The target was a VOC family protein from Chloroflexota, possibly a single domain of it.

Target sequence: MANPVVYFEIGGRGADGLREFYSELFGWNISEAEAASAAGSPYWFVQGEEGGIPGGIIKTDENMPPNYVMFYVQSDDLQATLDKVVSLGGTAVVPPSDIPGGMGQIAVFMDPEKNVIGLHKWNEKG

Starting nanobody, numbered sequentially along the chain: QVQLQESGGGLVQAGGSLRLSCKASGIKLELFNTTWYRQAPGKERELVALIRTDGSIKTVDSVKGRFTISRDNVQNTVYLEMNNLKPEDTAVYYCNARLPGPYFNYWGQGTQVTVSS

A model of the two together, with the target as the first chain:
């Protein structure tokens, strides 16, 4: 089975404006996330519609790209996926790391063209 | 796990020099935008200098010509060379490593720089 894309992110300096833009354009349900505020960057969750995927909008600052779009691919074994990334000519960037609140793990790699791509694994049920 | 550790701070006379180091473990700093911030007592934290993944840099006007940011990929360390220090440079200096997204924002604990007049 192919690994699905399970989450997207949109970043920009005017993220408040992006929230209004996408809400008006596509009718997205967008709510503020308090966890992202604790990380120092304002963040909004985009609710996944039936047949779609959820996502986020983040306000960028000088130590981030001024704007970006990225996505997260589901993987059951983040380290094995990162090892395969390297064997295929990509670069491992962030090792498997726990997400606060028991939301599973994430990792980050760059493909051979240096696009930044996320990986996500849900916590296993015992 | 990912850790950033600043070092090299201390007490120095005005006109003196210091070299701050930010050593990383768990990530390769060459793959992150790395920034030095500083925060003086009672003031907001401010960006001082930034080195991007492609090696390009930004230095704020108040320290331009006096402070130089650089990266050593072998040592996995980013430096801030501070020359001609002034009392107004007194602050805690923090290292930050950043990628897109809410989870990839790593901070060190800070190192104190005190410049006596």
């Amino acid at each position: 089975m192919a690994n699905p894309v399970v989450y997207f992110e949109i970043g920009g300096r005017g993220a408040d404006g992006l929230r209004e833009f996408y809400s008006e354009l596509f009718g997205w349900n967008i709510s503020e996330a308090e966890a992202a505020s604790a990380a120092g960057s304002p963040y909004w969750f985009v609710q996944g519609e039936e047949g779609g995927i959820p996502g986020g909008i983040i306000k960028t600052d000088e130590n981030m790209p001024p704007n970006y779009v990225m996505f997260y691919v589901q993987s059951d074994d983040l380290q094995a996926t990162l090892d395969k990334v390297v064997s295929l000519g990509g670069t491992a960037v962030v090792p498997p790391s726990d997400i606060p609140g028991g939301m599973g793990q994430i990792a980050v790699f760059m493909d051979p063209e240096k696009n930044v791509i996320g990986l996500h694994k849900w916590n296993e049920k015992g | 796990q990912v850790q950033l550790q600043e070092s090299g701070g201390g007490l120095v006379q005005a006109g003196g020099s210091l070299r701050l180091s930010c050593k990383a473990s768990g990530i390769k700093l060459e793959l992150f935008n790395t920034t030095w911030y500083r925060q003086a007592p009672g003031k907001e934290r401010e960006l001082v200098a930034l080195i991007r993944t492609d090696g390009s840099i930004k230095t704020v006007d108040s320290v331009k010509g006096r402070f130089t940011i650089s990266r050593d990929n072998v040592q996995n360390t980013v430096y801030l060379e501070m020359n001609n220090l002034k009392p107004e440079d007194t602050a805690v200096y923090y290292c930050n490593a950043r990628l897109p997204g809410p989870y990839f924002n790593y901070w060190g604990q800070g190192t104190q720089v005190t410049v006596s007049s």

Every structure and binding outcome described here came from computation rather than experiment.

The first variant changed the binder's Leu50 to Gly in CDR2 and Asn105 to Leu in CDR3. Put simply, the pair was predicted to make the binder stick less tightly. Leu50 had packed against target Glu62, while Asn105 had only grazed target Ala39. Glycine left no side chain for packing, but the variant could not be placed reliably, so neither substitution could be singled out. The starting design remained the parent.

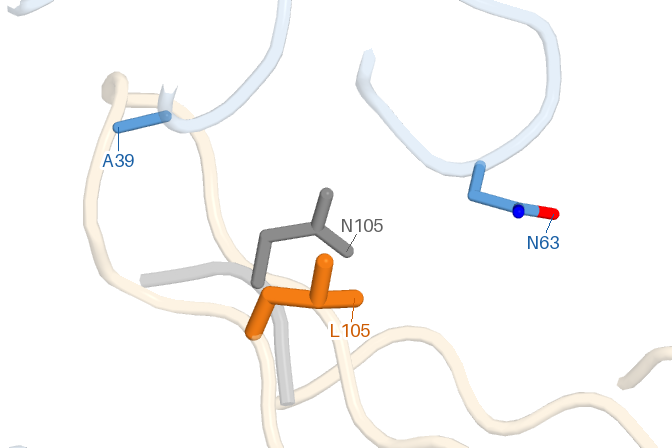
Asn105 to Leu near target Ala39 and Asn63, with the old side chain gray, the new one orange and target residues blue. Throughout, dashed lines are the polar contacts of just the one model drawn; the text follows the consensus of the predictions, so the two can differ.

With Asn96 to Tyr and Pro100 to Ile, both in CDR3, the binder was expected to bind far more avidly. Tyr96 packed against target Asn63, replacing a hydrogen bond, and binder Thr35 gained a hydrogen bond to that residue. Ile100 kept proline's contacts with target Pro65 and Tyr68 and also reached Met70 and Val116, while binder Leu99 settled against target Val93 and Val108. Fuller burial of this hydrophobic surface probably helped, although the substitutions were not tested separately. This variant became the parent.

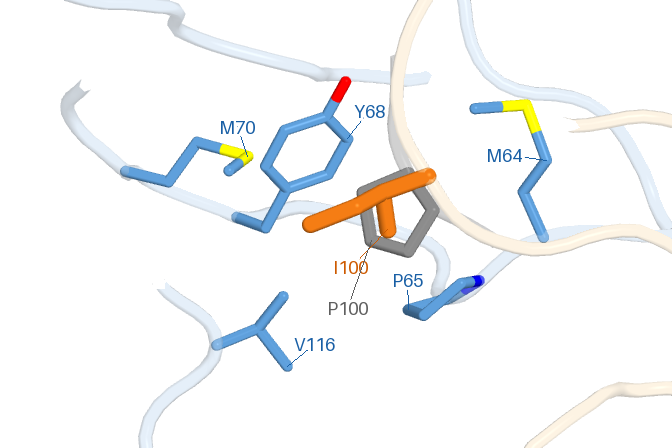
Pro100 to Ile among target Met64, Pro65, Tyr68, Met70 and Val116.

Introducing Leu31 to Ile in CDR1, with Arg98 to Lys and Asn105 to Tyr in CDR3, gave much looser predicted binding. The new side chains largely preserved the old contacts, and Lys98 added a salt bridge to target Asp61. However, binder Phe32 and Leu99 both lost their packing on target Val93. The new charge pair apparently could not offset the disturbed hydrophobic contacts.

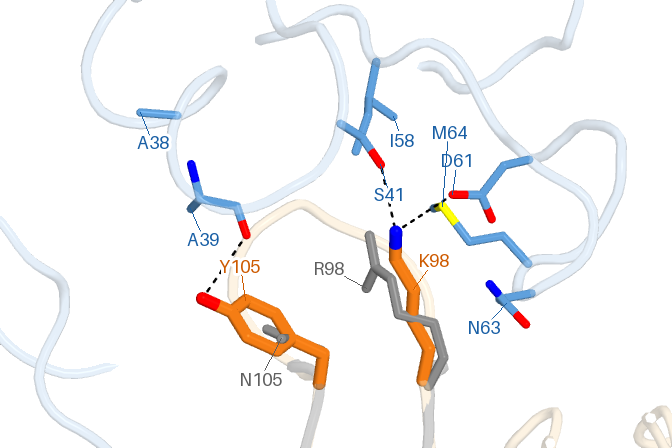
Arg98 to Lys and Asn105 to Tyr near target Ala39, Ser41, Asp61, Asn63 and Met64.

Changing Ile100 to Leu in CDR3 made the binder stick more tightly in the model. Leucine retained target Tyr68, Met70 and Val116 but gave up Pro65, and binder Pro102 lost a backbone hydrogen bond to target Ser37. These contacts did not explain the gain; leucine, which branches farther from the backbone, may simply have fitted with less strain. The Leu100 variant became the parent.

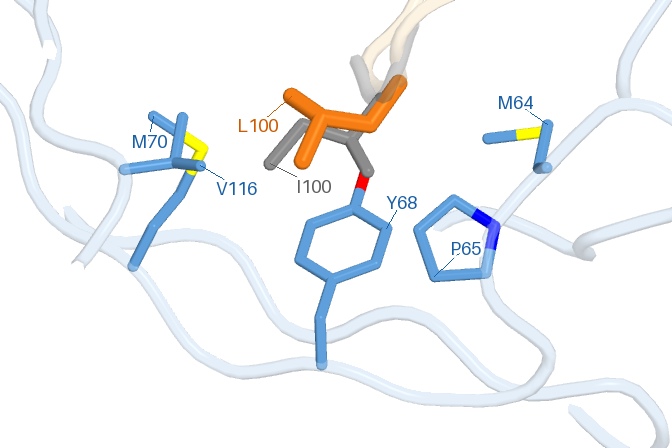
Ile100 to Leu among target Pro65, Tyr68, Met70 and Val116.

With Tyr106 to Glu at the end of CDR3, the binder was predicted to bind less avidly. Tyrosine had only brushed target Val94, and glutamate made no lasting contact, although binder Pro102 regained its hydrogen bond to target Ser37. So small a contact hardly accounted for the decline. The ring may have supported the loop, or a negative charge may have suited this acidic target poorly.

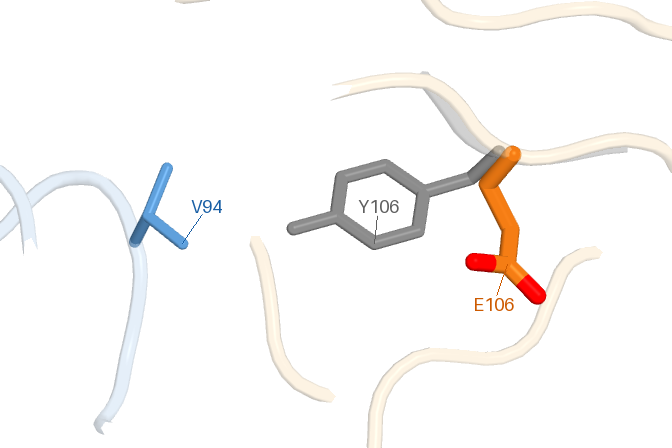
Tyr106 to Glu beside target Val94.

When Asn33 to Asp was introduced in CDR1, the computed result was far looser binding. Asn33 had packed against target Asn63 and hydrogen-bonded to its backbone, whereas aspartate merely skimmed Asn63 and Met64. Binder Pro102 also lost its contacts with target Ser37 and Ala38. Aspartate matches asparagine in shape but lacks its hydrogen-bond donor and carries a charge, probably an unfavorable exchange so near target Glu62.

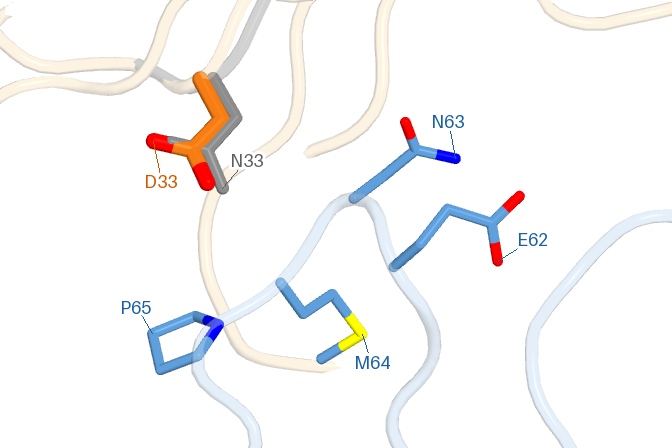
Asn33 to Asp near target Glu62, Asn63, Met64 and Pro65.

In short, the next substitution, Leu100 to Trp in CDR3, was predicted to make the binder stick much less tightly. Tryptophan lay against target Pro65 and Tyr68 but no longer reached Met70 or Val116. Binder Leu99 came away from target Val93, and Pro102 from target Ser37 and Ala38. The large ring seemed unable to enter the recess that leucine had filled.

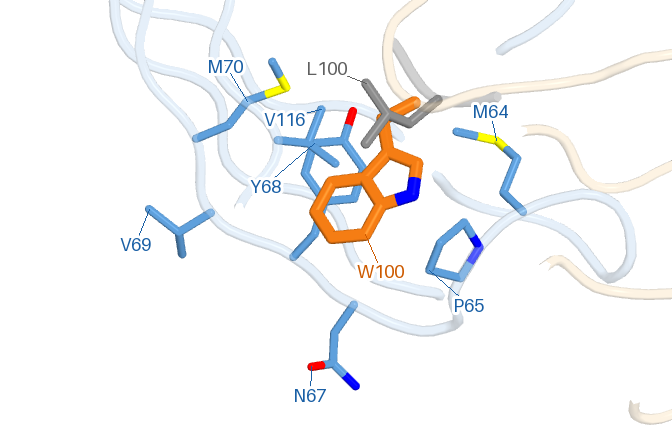
Leu100 to Trp among target Pro65, Tyr68, Met70 and Val116.

With Arg98 to Phe in CDR3, the binder was expected to bind far less avidly. Arginine had packed along target Ala39, Asn63 and Met64, and no dependable binding geometry emerged for the variant. A rigid ring presumably could not stand in for a long, flexible side chain with a charged tip.

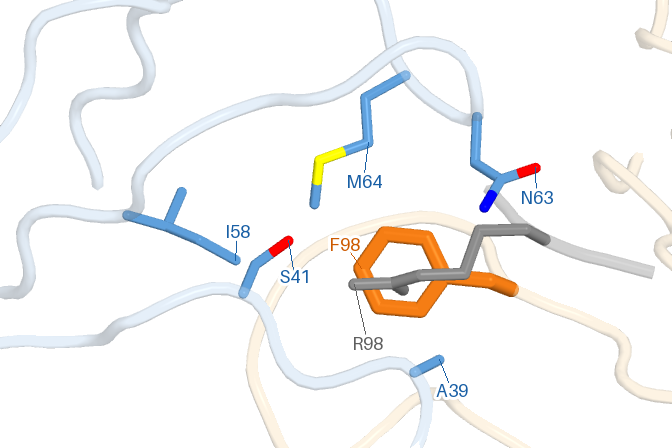
Arg98 to Phe near target Ala39, Ser41, Asn63 and Met64.

Introducing Leu31 to Asn in CDR1 together with Leu100 to Phe in CDR3 led to much looser modelled binding. Asn31 kept target Val93 but lost Met110, and binder Pro102 parted from target Ser37 and Ala38. Phe100 touched the same target residues as leucine had. Either a polar amide on a hydrophobic surface or crowding by the ring could have been responsible.

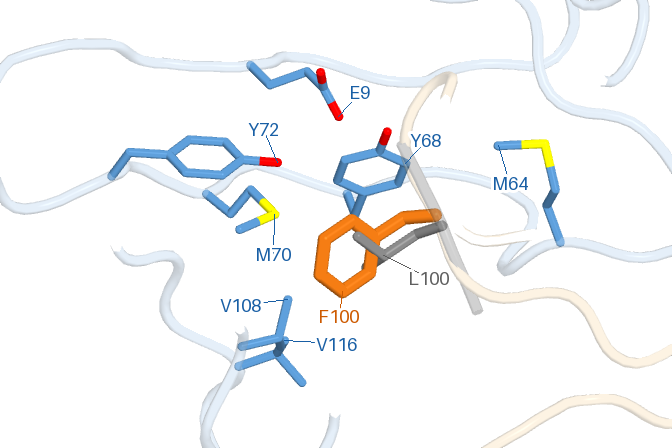
Leu100 to Phe among target Tyr68, Met70, Tyr72, Val108 and Val116.

Changing Asn105 to Ser in CDR3 left the binder sticking about as tightly as before, according to the prediction. Serine packed against target Ala39 as asparagine had, suggesting that either small polar residue sufficed. Binder Pro102 lost its packing on target Ser37 at no evident cost. The parent kept Asn105.

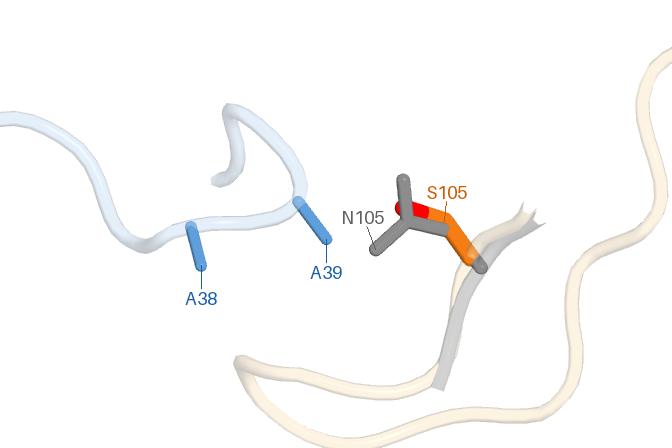
Asn105 to Ser beside target Ala38 and Ala39.

With Thr35 to Gly in CDR1, the model indicated less avid binding. Threonine had hydrogen-bonded to target Asn63, and glycine made no stable contact. Losing the hydroxyl was the simplest explanation, although glycine may also have loosened the binder's strand.

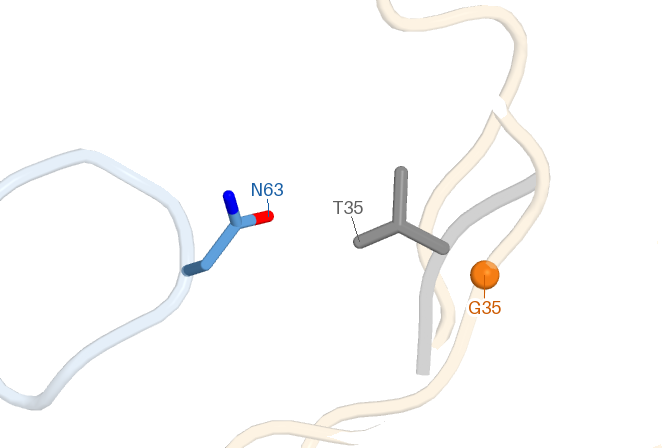
Thr35 to Gly beside target Asn63.

When Tyr103 to His was introduced in CDR3, predicted binding held roughly steady. Histidine preserved the packing against the target's Ile99 and Ile106 but lost the target's Pro100. A smaller ring apparently covered the more important part of this patch. The parent retained Tyr103.

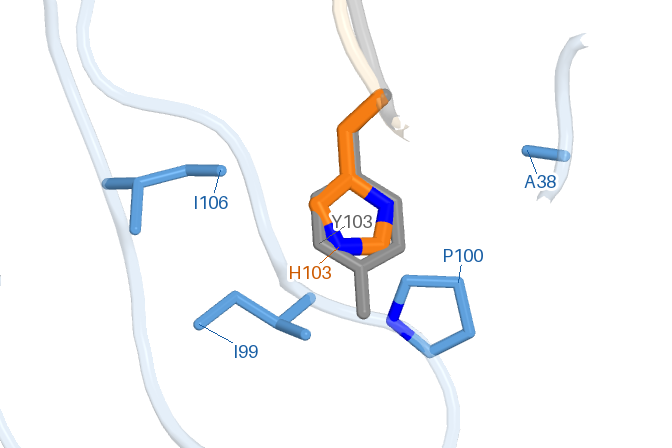
Tyr103 to His near target Ile99, Pro100 and Ile106.

Taken together, Leu31 to Val in CDR1 and Tyr96 to Leu and Leu99 to Ile in CDR3 were predicted to make the binder stick far less tightly. In the parent, Leu31 had rested on target Val93 and Met110, Tyr96 on target Asn63, and Leu99 on target Val93 and Val108. The variant could not be positioned with confidence. All the replacements were hydrophobic, suggesting that shape mattered too, but their effects could not be separated.

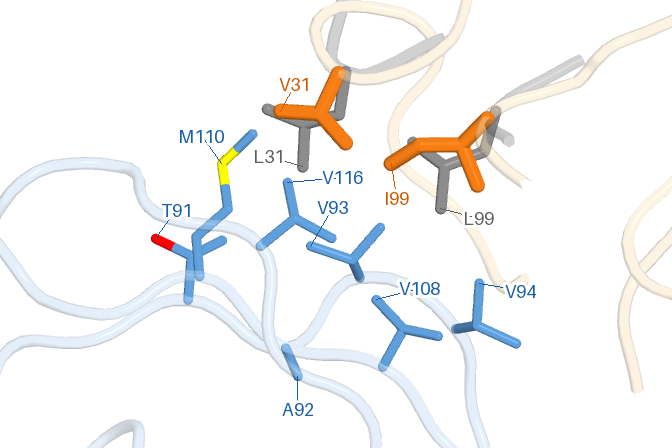
Leu99 to Ile and Leu31 to Val near target Val93, Val94, Val108 and Met110.

With Asn33 to Met and Thr35 to Arg in CDR1, plus Tyr103 to Val in CDR3, the binder was expected to bind much less avidly. The substitutions replaced both CDR1 hydrogen-bond partners of target Asn63 with longer side chains and removed the ring lying on the target's Ile99, Pro100 and Ile106. Crowding or lost packing were both plausible, but the modelled complex was too uncertain to decide between them.

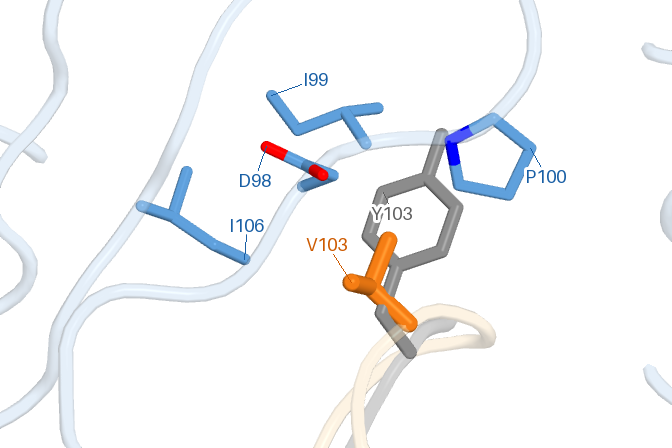
Tyr103 to Val near target Asp98, Ile99, Pro100 and Ile106.

Introducing Leu50 to Met and Lys58 to Arg in CDR2, along with Pro102 to Arg in CDR3, gave tighter predicted binding. Met50 extended its packing from target Glu62 to Asn63, and Arg58 maintained the salt bridge to Glu62. Arg102 gave up proline's contacts with target Ser37, Ala38 and Ile58, kept Tyr43, reached Phe45 and hydrogen-bonded through its backbone to Glu9. Unlike proline, arginine has a backbone NH to donate. Binder Leu100 also regained target Pro65, and Phe104 reached target Tyr72. The credit could not be divided, and all three substitutions passed into the new parent.

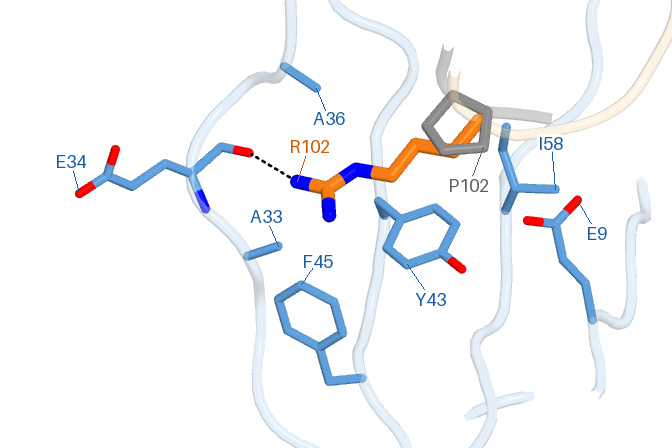
Pro102 to Arg among target Glu9, Tyr43, Phe45 and Ile58.

Put simply, Leu99 to Pro and Gly101 to Ser, both in CDR3, made the binder stick less tightly in the prediction. Pro99 touched target Val94 instead of Val93 and Val108, and Ser101 lost glycine's backbone hydrogen bond to target Tyr68. Despite some new contacts elsewhere, binder Asn33 and Arg102 lost their hydrogen bonds to target Asn63 and Glu9, respectively. Both substitutions restricted the backbone and may have reshaped the loop.

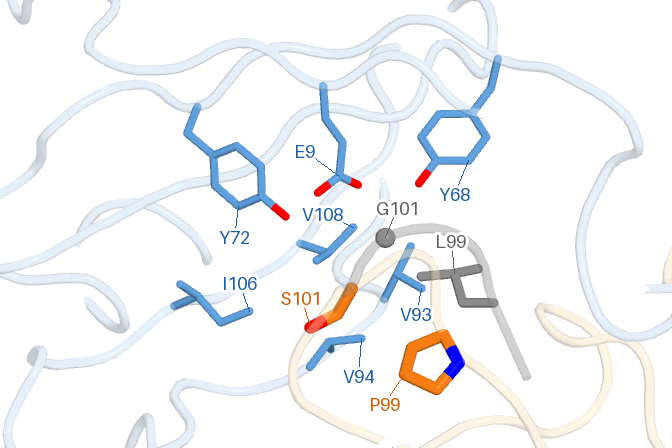
Leu99 to Pro and Gly101 to Ser near target Tyr68, Tyr72, Val93, Val94 and Val108.

With Arg98 to Thr, Tyr103 to Asn and Asn105 to Ser, all in CDR3, predicted binding was far less avid, and no trustworthy arrangement of the complex was found. Ser105 alone had been tolerated in an earlier parent, so suspicion fell on the other two. Threonine probably lacked arginine's reach along target Asn63 and Met64, and asparagine offered little hydrophobic surface to the target's Ile99 and Ile106.

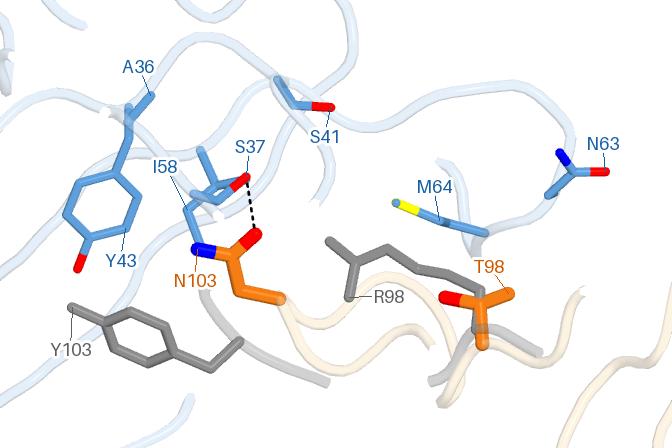
Tyr103 to Asn and Arg98 to Thr near target Ser41, Tyr43, Ile58, Asn63 and Met64.

When Leu31 to Ile and Asn33 to Gly in CDR1 were introduced with Arg58 to Asn in CDR2, computed binding was much looser. Gly33 lost the hydrogen bond to the backbone of target Asn63, and Asn58 lost the salt bridge to target Glu62. Ile31 kept target Val93 and added Met110, but binder Phe32 and Leu99 left Val93, as in the earlier Ile31 variant. Any of these losses could have contributed.

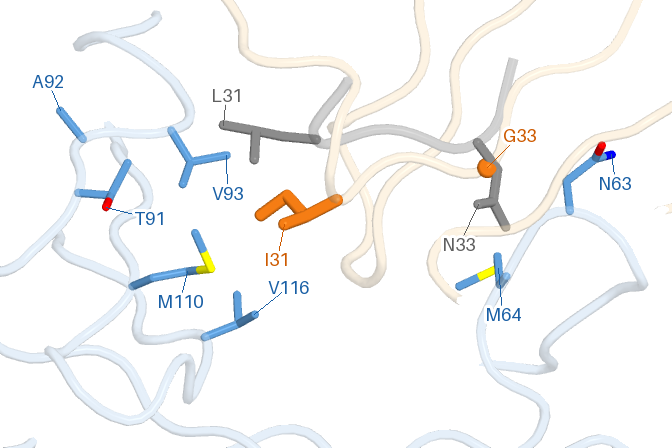
Leu31 to Ile and Asn33 to Gly near target Asn63, Met64, Val93 and Met110.

The best design carried Leu50 to Met, Lys58 to Arg, Asn96 to Tyr, Pro100 to Leu and Pro102 to Arg. Its interface was modelled with confidence, and it was predicted to bind far more tightly than the starting nanobody.

Final sequence: QVQLQESGGGLVQAGGSLRLSCKASGIKLELFNTTWYRQAPGKERELVAMIRTDGSIRTVDSVKGRFTISRDNVQNTVYLEMNNLKPEDTAVYYCYARLLGRYFNYWGQGTQVTVSS

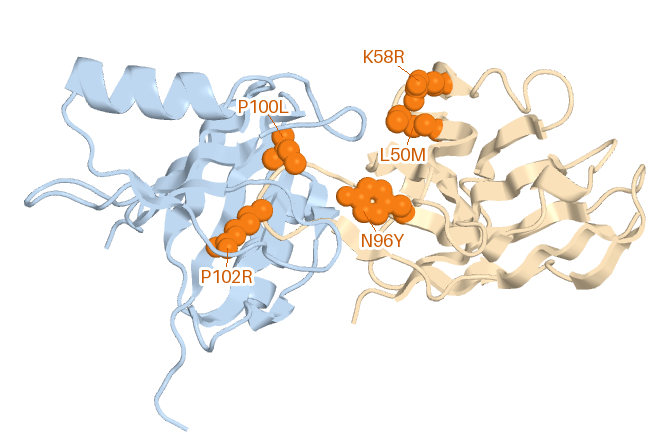
The whole final complex, with the target pale blue, the binder pale orange and side chains that differ from the start shown as orange spheres.

Overall, the predictions favored a CDR3 closely fitted to the target's hydrophobic surface. Leucine was the preferred residue at binder position 100, against target Tyr68, Met70 and Val116. Around it, the best design placed Leu99 and Phe104 on the patch around target Val108, Leu31 and Phe32 on target Val93, and Gly101 against target Tyr68. A ring, either tyrosine or histidine, suited position 103, and a small polar residue sufficed at 105.

At target Asn63, the predictions favored neutral hydrogen-bonding side chains, namely binder Asn33, Thr35 and Tyr37, with Tyr96 and the long Arg98 packed alongside. Met50 and a positive charge at 58 complemented target Glu62, and Arg102 lay against target Tyr43 and Phe45, though these were supported only as a group. The clearest changes to avoid were tryptophan at binder position 100, phenylalanine at 98, an acidic residue at 33 or 106, and glycine at 35.